# Editing an antibody Fv against a HalOD1 domain

The starting design is an antibody Fv directed at a HalOD1 output domain-containing protein from Halovivax. Every structure and effect described here comes from a computed prediction of the interface, not from measurement.

Target: MTTPTPSTNSHRRDLTMAITDAVADATDSEPLELTPLYEAIDPDALGALFAGRESTGKEITFTYEGRRVTVTDKSQVIVGKEQSV

Starting design: VH: QVQLVQSGAEVKKTGSSVKVSCKASGYTDDFYAMHWVRQAPGQALEWMGHFYIEGDVPKYNDKFKGRVTLTVDRSMSTAYMELSSLRSEDTAMYYCKTTEGGFDYWGQGTMVTVSS VL: DIVMTQSPDSLAVSLGERATINCKSSQSIPVSLNNNALLTWYQQKPGQPPKLLIYWYDILASGVPDRFSGSGSGTDFTLTISSLQAEDVAVYYCQNSYSPPKTFGQGTKVEIK

Co-folded model of the target and the binder:
Amino acid sequence: MTTPTPSTNSHRRDLTMAITDAVADATDSEPLELTPLYEAIDPDALGALFAGRESTGKEITFTYEGRRVTVTDKSQVIVGKEQSV
Amino acid sequence: QVQLVQSGAEVKKTGSSVKVSCKASGYTDDFYAMHWVRQAPGQALEWMGHFYIEGDVPKYNDKFKGRVTLTVDRSMSTAYMELSSLRSEDTAMYYCKTTEGGFDYWGQGTMVTVSS
Amino acid sequence: DIVMTQSPDSLAVSLGERATINCKSSQSIPVSLNNNALLTWYQQKPGQPPKLLIYWYDILASGVPDRFSGSGSGTDFTLTISSLQAEDVAVYYCQNSYSPPKTFGQGTKVEIK
């Protein structure tokens, strides 16, 4: 199957779902019960991970729903414990 | 091609309001966030705020003290910036901008001239 | 608010010579534990909207010539044009692009000497 080259907006939507799903799972919540992700991280910062076709080598770490969340330029989402620093 | 096309120049009196439109075309998806930036003649760029489409939430530069209202009509792919209680120092070029696919897209600008 | 301060305000450089523009943020622009900044550089020519040059302080935007480069750490960032061309005459702005208010520097005008 042909995989389309995703736009910045497409990457942002896929990543938003991945983040909210991962955090909802970690907190035993439903994704819609979480605060909106844009309150924890500016949407432009997420989009900047994918603003070109090449790897940026950047990652973003922020706090969301009391958890440390790291997102890489390969769309990996790592959810830590709030006390895990 | 991705384009942002803004409404035409405006001449306004102090105390009135102006509403500038920004129509997006050529996107593969709806735009995600629309930013508004202004520039008075010979001056630096000034960020006014942005509107995040998915959340239907604006964020503003507090400098404007609630005089700016940002909205989006998704059915028309059009963003709006309204600036109220106009002052002569609001005379500026007003730009919309957004990002897609590693490119930063800017509208052509809308000159707003405010006189007494 | 994070204040972005550029230096110099204007710069005259001979064709083919290096131009260097500095941008200092009043505080770190936090993006990650390694303090990578979402600091953006724009070019603006007379009568035109700004054009993206660099994002993430050191990554060239698509279609930008490789004579442009960004560098920096902490609160100090630099835009370099390795060999100035006539089409590079413009005003250059840095911006805090991470979090509102997404403030701009005051601009640096680059001219041919």

Binder residues carry H: for the heavy chain or L: for the light chain, and target residues have no prefix. Numbering runs sequentially along each chain.

The heavy chain meets the target's N-terminal region, where H:D29 forms a salt bridge with R13, and rests H:Y52 against Y38 and P43. The light chain lays L:W56 across A48, L49, K58 and I60, while L:D58 pairs with K58 and L:K102 with D42 and D44. Each variant is built on and compared with the parent sequence, the best design so far.

## 1. L:Y57M, L:D58Q and L:Y98G

In CDR-L2, L:Y57 grazes K58 and L:D58 pairs with it. In CDR-L3, L:Y98 rests on I41 and A45. For this variant, predicted affinity declines sharply, and no reliable pose emerges. Losing both a charge pair and aromatic packing is a plausible cause, though their effects cannot be separated.

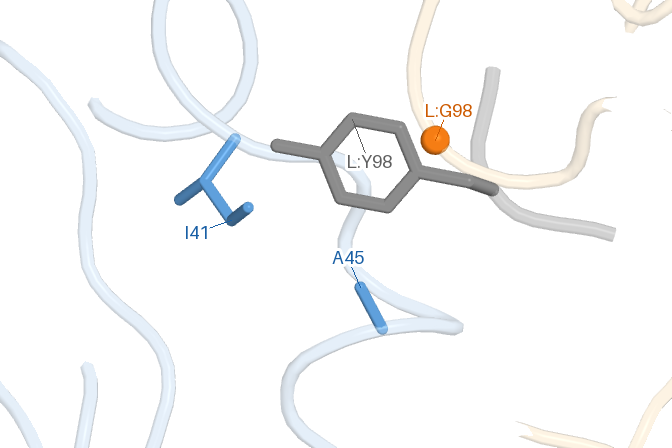
L:Y98G is shown near I41 and A45, with the old side chain gray, the new residue orange and the target's residues blue. Only one of the repeated predictions is pictured each time, with dashes for its possible hydrogen bonds; some don't hold up in repeat predictions, and the text doesn't count them.

## 2. H:F31D

H:F31, in CDR-H1, only brushes N9. Modelled engagement of the target intensifies, and this variant becomes the parent sequence. The aspartate forms a salt bridge with R12 and backbone-mediated hydrogen bonds with N9, R12 and R13. An acid appears to suit this arginine-rich helix well enough to outweigh contacts lost by H:D30 and H:Y32.

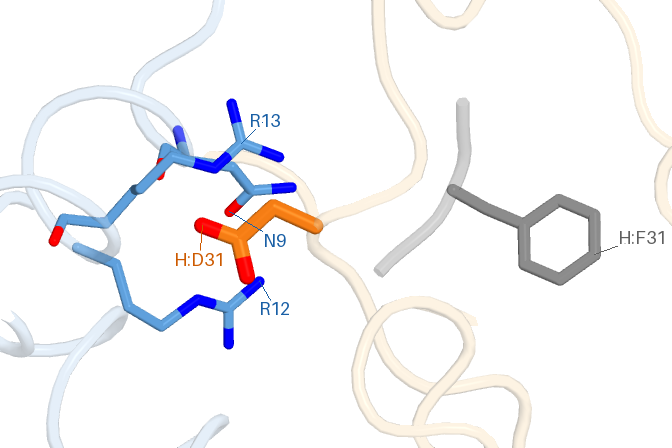
H:F31D is shown with N9, R12 and R13, the old binder laid onto the new pose.

## 3. H:D31E, H:Y52W and H:G101L

H:D31 pairs with R12, H:Y52 in CDR-H2 covers Y38 and P43, and the backbone of H:G101 in CDR-H3 hydrogen-bonds to T8. Introducing these edits lowers predicted affinity. The glutamate pairs with R13 instead and loses the hydrogen bonds, the tryptophan keeps only P43, and the leucine trades T8 for A48. The larger side chains may fit less precisely, but none is tested alone.

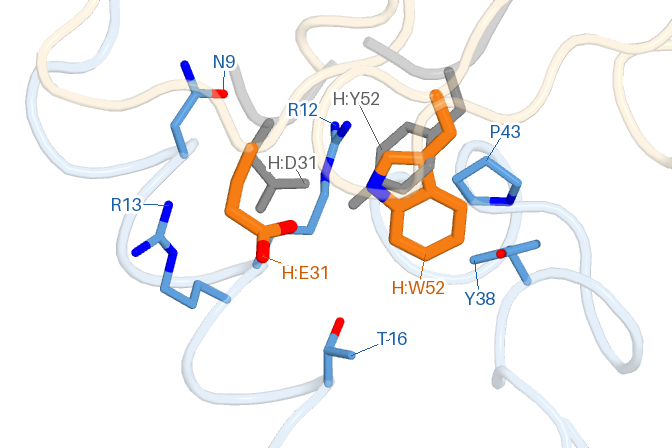
H:D31E and H:Y52W are shown with N9, R12, R13, Y38 and P43.

## 4. H:T28V, H:Y32F and L:L38E

H:T28 grazes T5, H:Y32 grazes N9 and R12, and L:L38 in CDR-L1 sits against A45 and A48. Computed affinity declines steeply, leaving no dependable pose. A charge pressed against two alanines is probably costly, although the heavy-chain edits may contribute.

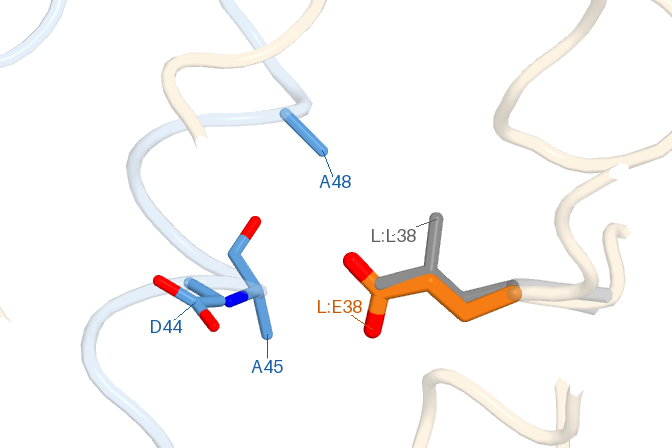
L:L38E is shown with D44, A45 and A48.

## 5. H:G101E, L:N36H and L:D58Q

H:G101 hydrogen-bonds to T8 and L:N36 to the backbone of E59, while L:D58 pairs with K58. Predicted engagement wanes greatly, and the binder cannot be placed with confidence. Variant 1 shares L:D58Q, which casts suspicion on losing that salt bridge without proving it responsible.

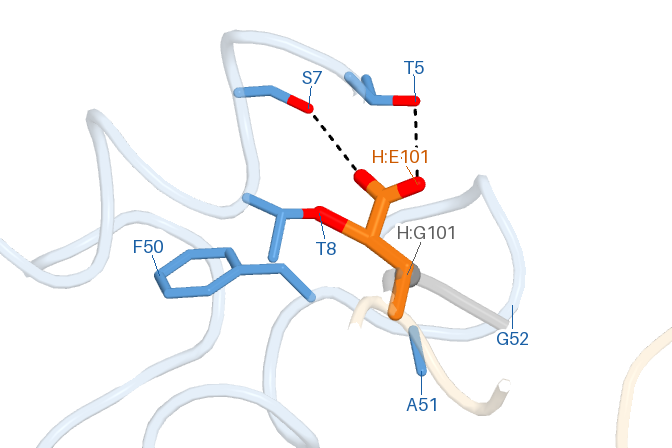
H:G101E is shown with S7, T8, F50 and A51.

## 6. H:A33Q, L:N34K and L:P100V

All three old residues make only glancing contact: H:A33 in CDR-H1 with D44, L:N34 in CDR-L1 with E59, and L:P100 in CDR-L3 with D42. Introducing the edits raises expected affinity, and all three enter the parent sequence.

H:Q33 hydrogen-bonds to D42 and D44 and lies against P43 and D44, while neither new light-chain residue holds a lasting contact. Elsewhere, L:L38 loses A48 and L:K102 loses its salt bridge with D44. An amide reaching acids that alanine cannot bond with is the likeliest gain, though it is not isolated.

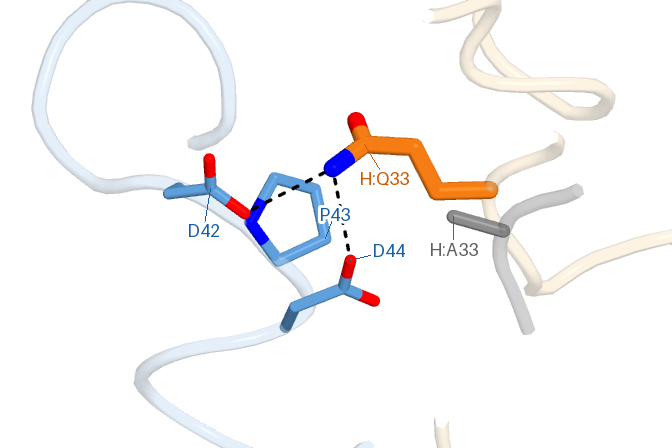
H:A33Q is shown with D42, P43 and D44.

## 7. H:G102A

H:G102, in CDR-H3, lightly touches A51. Predicted affinity holds steady, and the parent sequence stays. Alanine touches A51 just as lightly, so its methyl group seems tolerated without adding much.

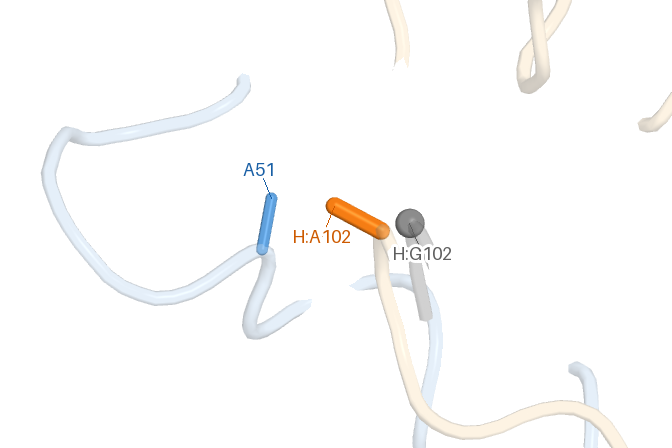
H:G102A is shown with A51.

## 8. H:E100D

H:E100, also in CDR-H3, leans on T8. Modelled engagement persists essentially unchanged, and the edit is not kept. The shorter acid hydrogen-bonds to both the backbone and side chain of T8, and L:Y98 gains contact with D42. The new bonds may merely replace those these polar groups would make with water.

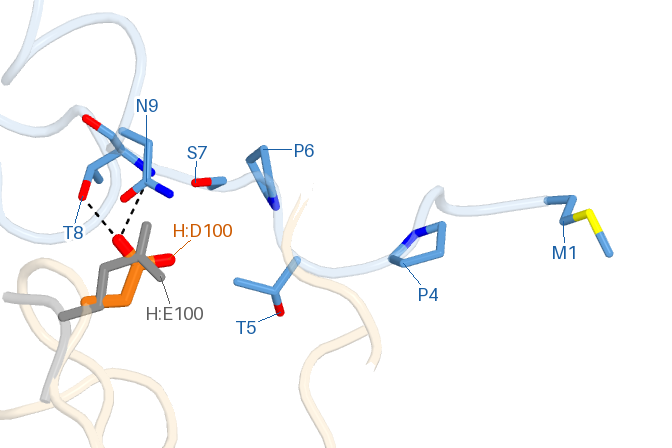
H:E100D is shown with the target's N-terminal stretch, including S7, T8 and N9.

## 9. L:L33R

L:L33, in CDR-L1, rests on the strand residue T61. Introducing arginine lowers computed affinity. Its charge lands near R68, suggesting that repulsion replaces useful packing. Elsewhere, L:W56 gains L49 and L:Y98 loses A45.

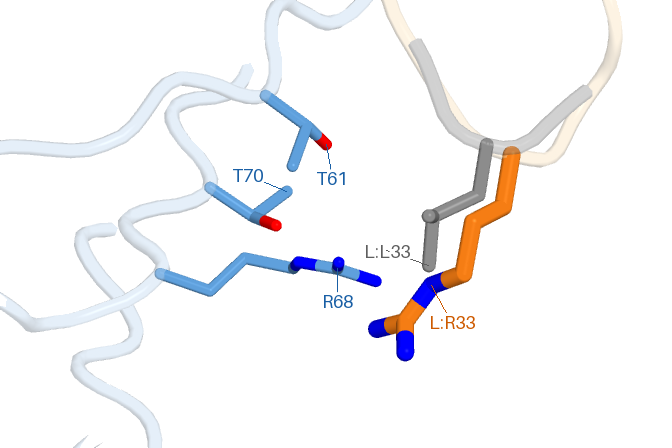
L:L33R is shown with T61, R68 and T70.

## 10. H:Q33R, H:V57I and H:F103D

H:Q33 bonds to D42 and D44, H:V57 sits against Y38, and H:F103 has no persistent target contact. Predicted affinity declines sharply, with no trustworthy pose to inspect. Arginine may be too long despite its complementary charge, or replacing phenylalanine with an acid may unsettle CDR-H3.

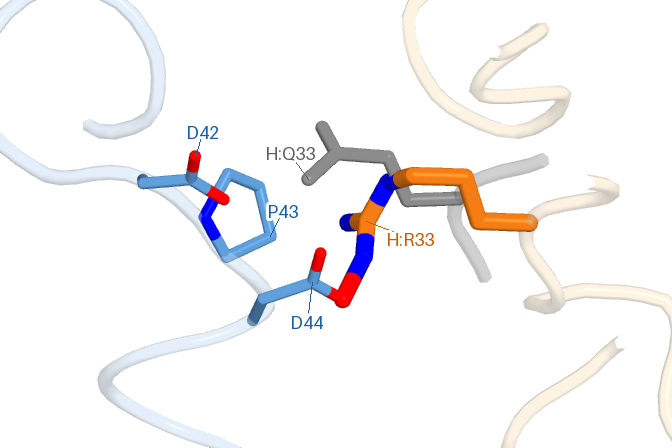
H:Q33R is shown with D42, P43 and D44.

## 11. H:Y27F, H:D29E and H:Y32L

Within CDR-H1, H:Y27 makes no lasting target contact, H:D29 pairs with R13, and H:Y32 brushes R12. Expected engagement wanes greatly. None of the new residues holds the target. H:D30 picks up R13 and H:D31 bonds to N9, but H:E54 loses R13 and H:Q33 loses its bond to D42 and packing against D44. Such scattered changes suggest that the edits together shift the loop.

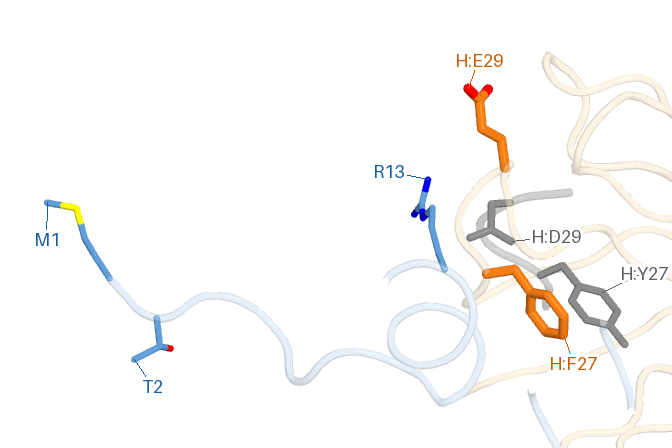
H:D29E and H:Y27F are shown with M1, T2 and R13.

## 12. L:W56F

L:W56, in CDR-L2, covers A48, K58 and I60 and hydrogen-bonds to the backbone of A48. Introducing phenylalanine lowers predicted affinity. The new ring keeps the packing and adds L49, but lacks the indole NH that donates the bond. That loss probably matters, as may the withdrawal of L:Y98 from I41 and A45.

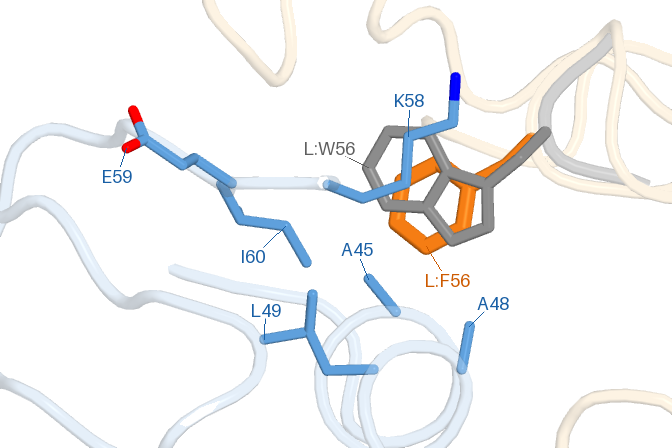
L:W56F is shown with A48, L49, K58 and I60.

## 13. H:D56G, H:E100D and L:N36D

H:D56 in CDR-H2 has no stable target contact, H:E100 leans on T8, and L:N36 in CDR-L1 grazes K58 and E59. Modelled affinity improves, and this variant becomes the parent sequence.

L:D36 forms a salt bridge with K58, joining L:D58 at that lysine. H:D100 bonds to T8 and the backbone of S7, while H:G56 makes no regular contact. Since H:E100D alone is neutral in variant 8, the new charge pair is a reasonable explanation, but the glycine or the combination could also matter.

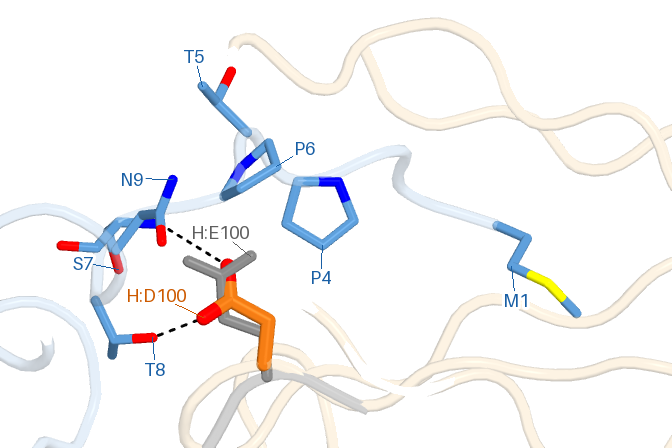
H:E100D is shown with P6, S7, T8 and N9.

## 14. H:G55A

H:G55, in CDR-H2, just reaches Y38. Computed engagement persists at about the same level, so the parent sequence stands. Alanine settles against Y38 and L:V31 gains I60, but this extra packing is apparently too modest to matter.

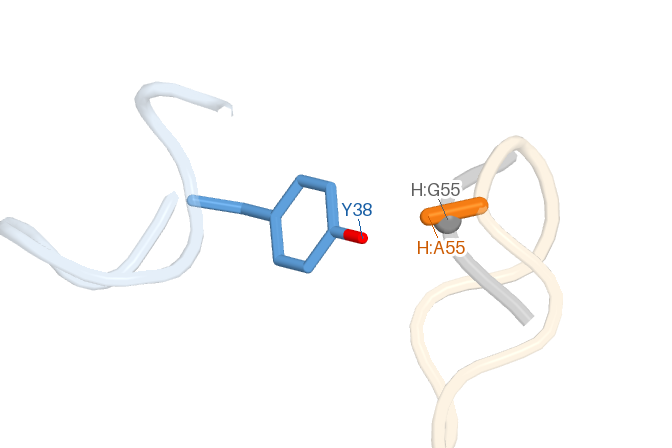
H:G55A is shown with Y38.

## 15. H:G102A, L:I29L and L:Y57A

H:G102 and L:I29 lack consistent target contacts, and L:Y57 skims K58. Introducing these edits lowers expected affinity. H:A102 meets A51 and L:W56 gains L49, while neither edited light-chain residue holds the target. The contacts do not explain the decline. Given variant 7, the light-chain edits are the likelier cause, perhaps through loop shape.

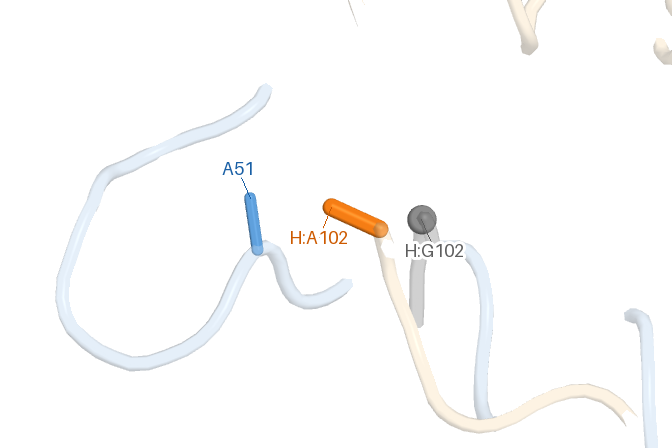
H:G102A is shown beside A51.

## 16. L:L33K

In this parent sequence, L:L33 only grazes T61. For the lysine variant, predicted affinity declines. Contact with T61 stays marginal, and L:K34 loses a salt bridge that it makes with E59 in the parent sequence, although H:Q33 and L:V31 gain packing. Together with variant 9, this suggests that long, positive side chains suit the position less well than leucine.

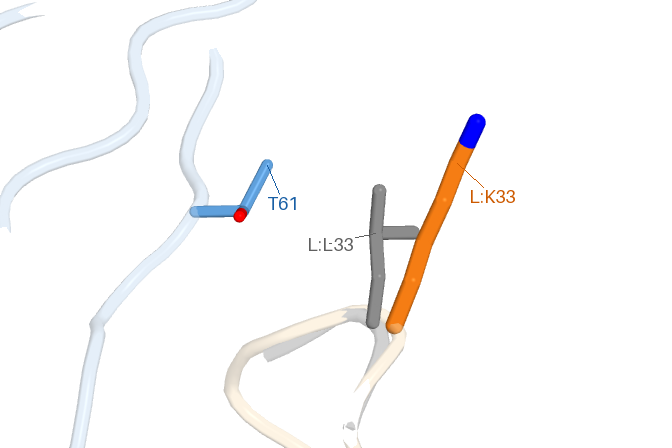
L:L33K is shown with T61.

## 17. L:P30V

L:P30, in CDR-L1, has no sustained target contact. Modelled engagement wanes. Valine makes no lasting contact either, but L:K34 trades its E59 salt bridge for a bond to the backbone of G57, L:D36 bonds to the backbone of E59, and H:V57 leaves Y38. Proline's rigidity may help position its neighbours.

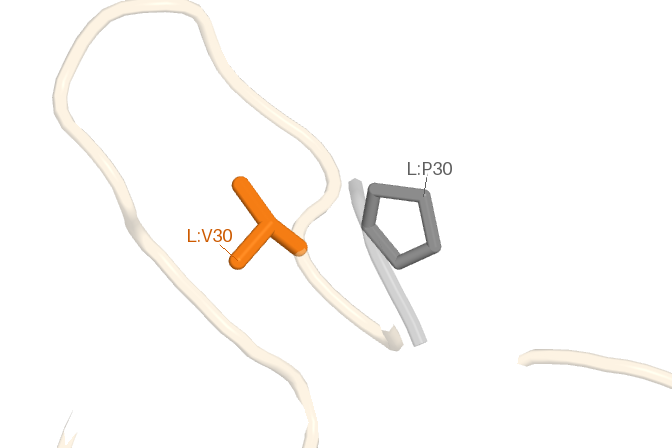
L:P30V is shown with no target residue close enough to draw.

## 18. H:G102A

H:G102 does not consistently reach the target in this parent sequence. Introducing alanine keeps predicted affinity about the same, and the edit is not carried forward. Its methyl group rests on A51 without evident benefit, which again points to the light-chain edits in variant 15.

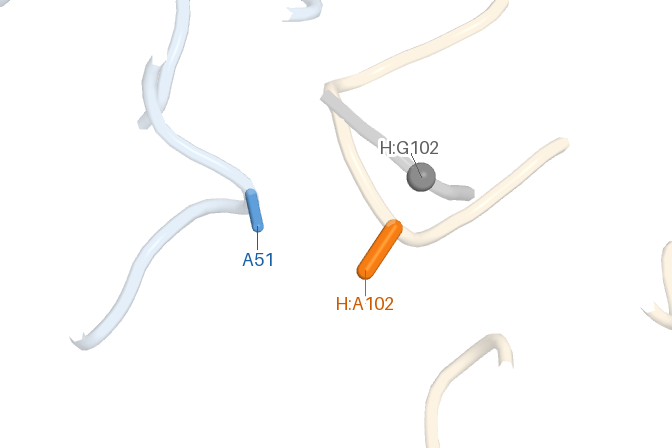
H:G102A is shown next to A51.

## The final design and what the target wants

The best design is variant 13, whose predicted binding is far better than that of the starting design and whose interface is modelled with confidence. It carries H:F31D, H:A33Q, H:D56G, H:E100D, L:N34K, L:N36D and L:P100V.

Final design: VH: QVQLVQSGAEVKKTGSSVKVSCKASGYTDDDYQMHWVRQAPGQALEWMGHFYIEGGVPKYNDKFKGRVTLTVDRSMSTAYMELSSLRSEDTAMYYCKTTDGGFDYWGQGTMVTVSS VL: DIVMTQSPDSLAVSLGERATINCKSSQSIPVSLKNDALLTWYQQKPGQPPKLLIYWYDILASGVPDRFSGSGSGTDFTLTISSLQAEDVAVYYCQNSYSVPKTFGQGTKVEIK

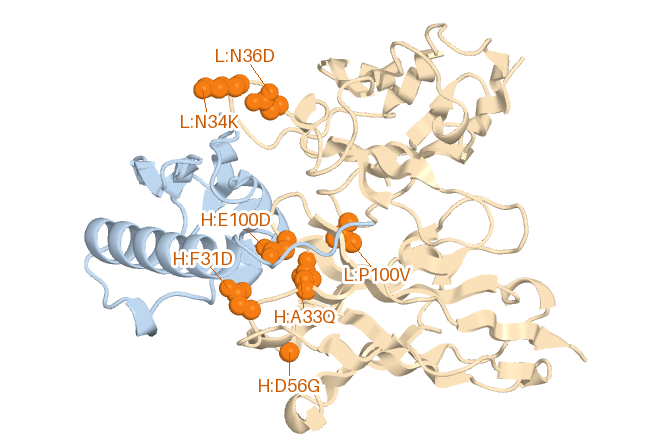
The final complex is shown with the target pale blue, the binder pale orange and the side chains that differ from the start as orange spheres.

The predictions favor acids facing the target's basic sites: H:D31 at R12, H:D29 and H:E54 at R13, and L:D36 and L:D58 at K58. Of these, only H:D31 has its benefit shown by a single edit. The acidic D42 and D44 take hydrogen-bonding or positive partners in H:Q33, H:H35 and L:K102, while L:K34 meets E59.

For packing, they favor tryptophan at L:W56, which both covers A48 and bonds to its backbone. The best design also keeps nonpolar or aromatic side chains at L:L38 and L:Y98 against A45, and at H:Y52 and H:V57 against Y38.

The predictions disfavor a positive charge in place of L:L33 and valine in place of L:P30. Combined edits also warn, less conclusively, against neutralizing L:D58, charging L:L38, replacing H:Y32, or enlarging H:D29, H:D31, H:Q33 or H:G101.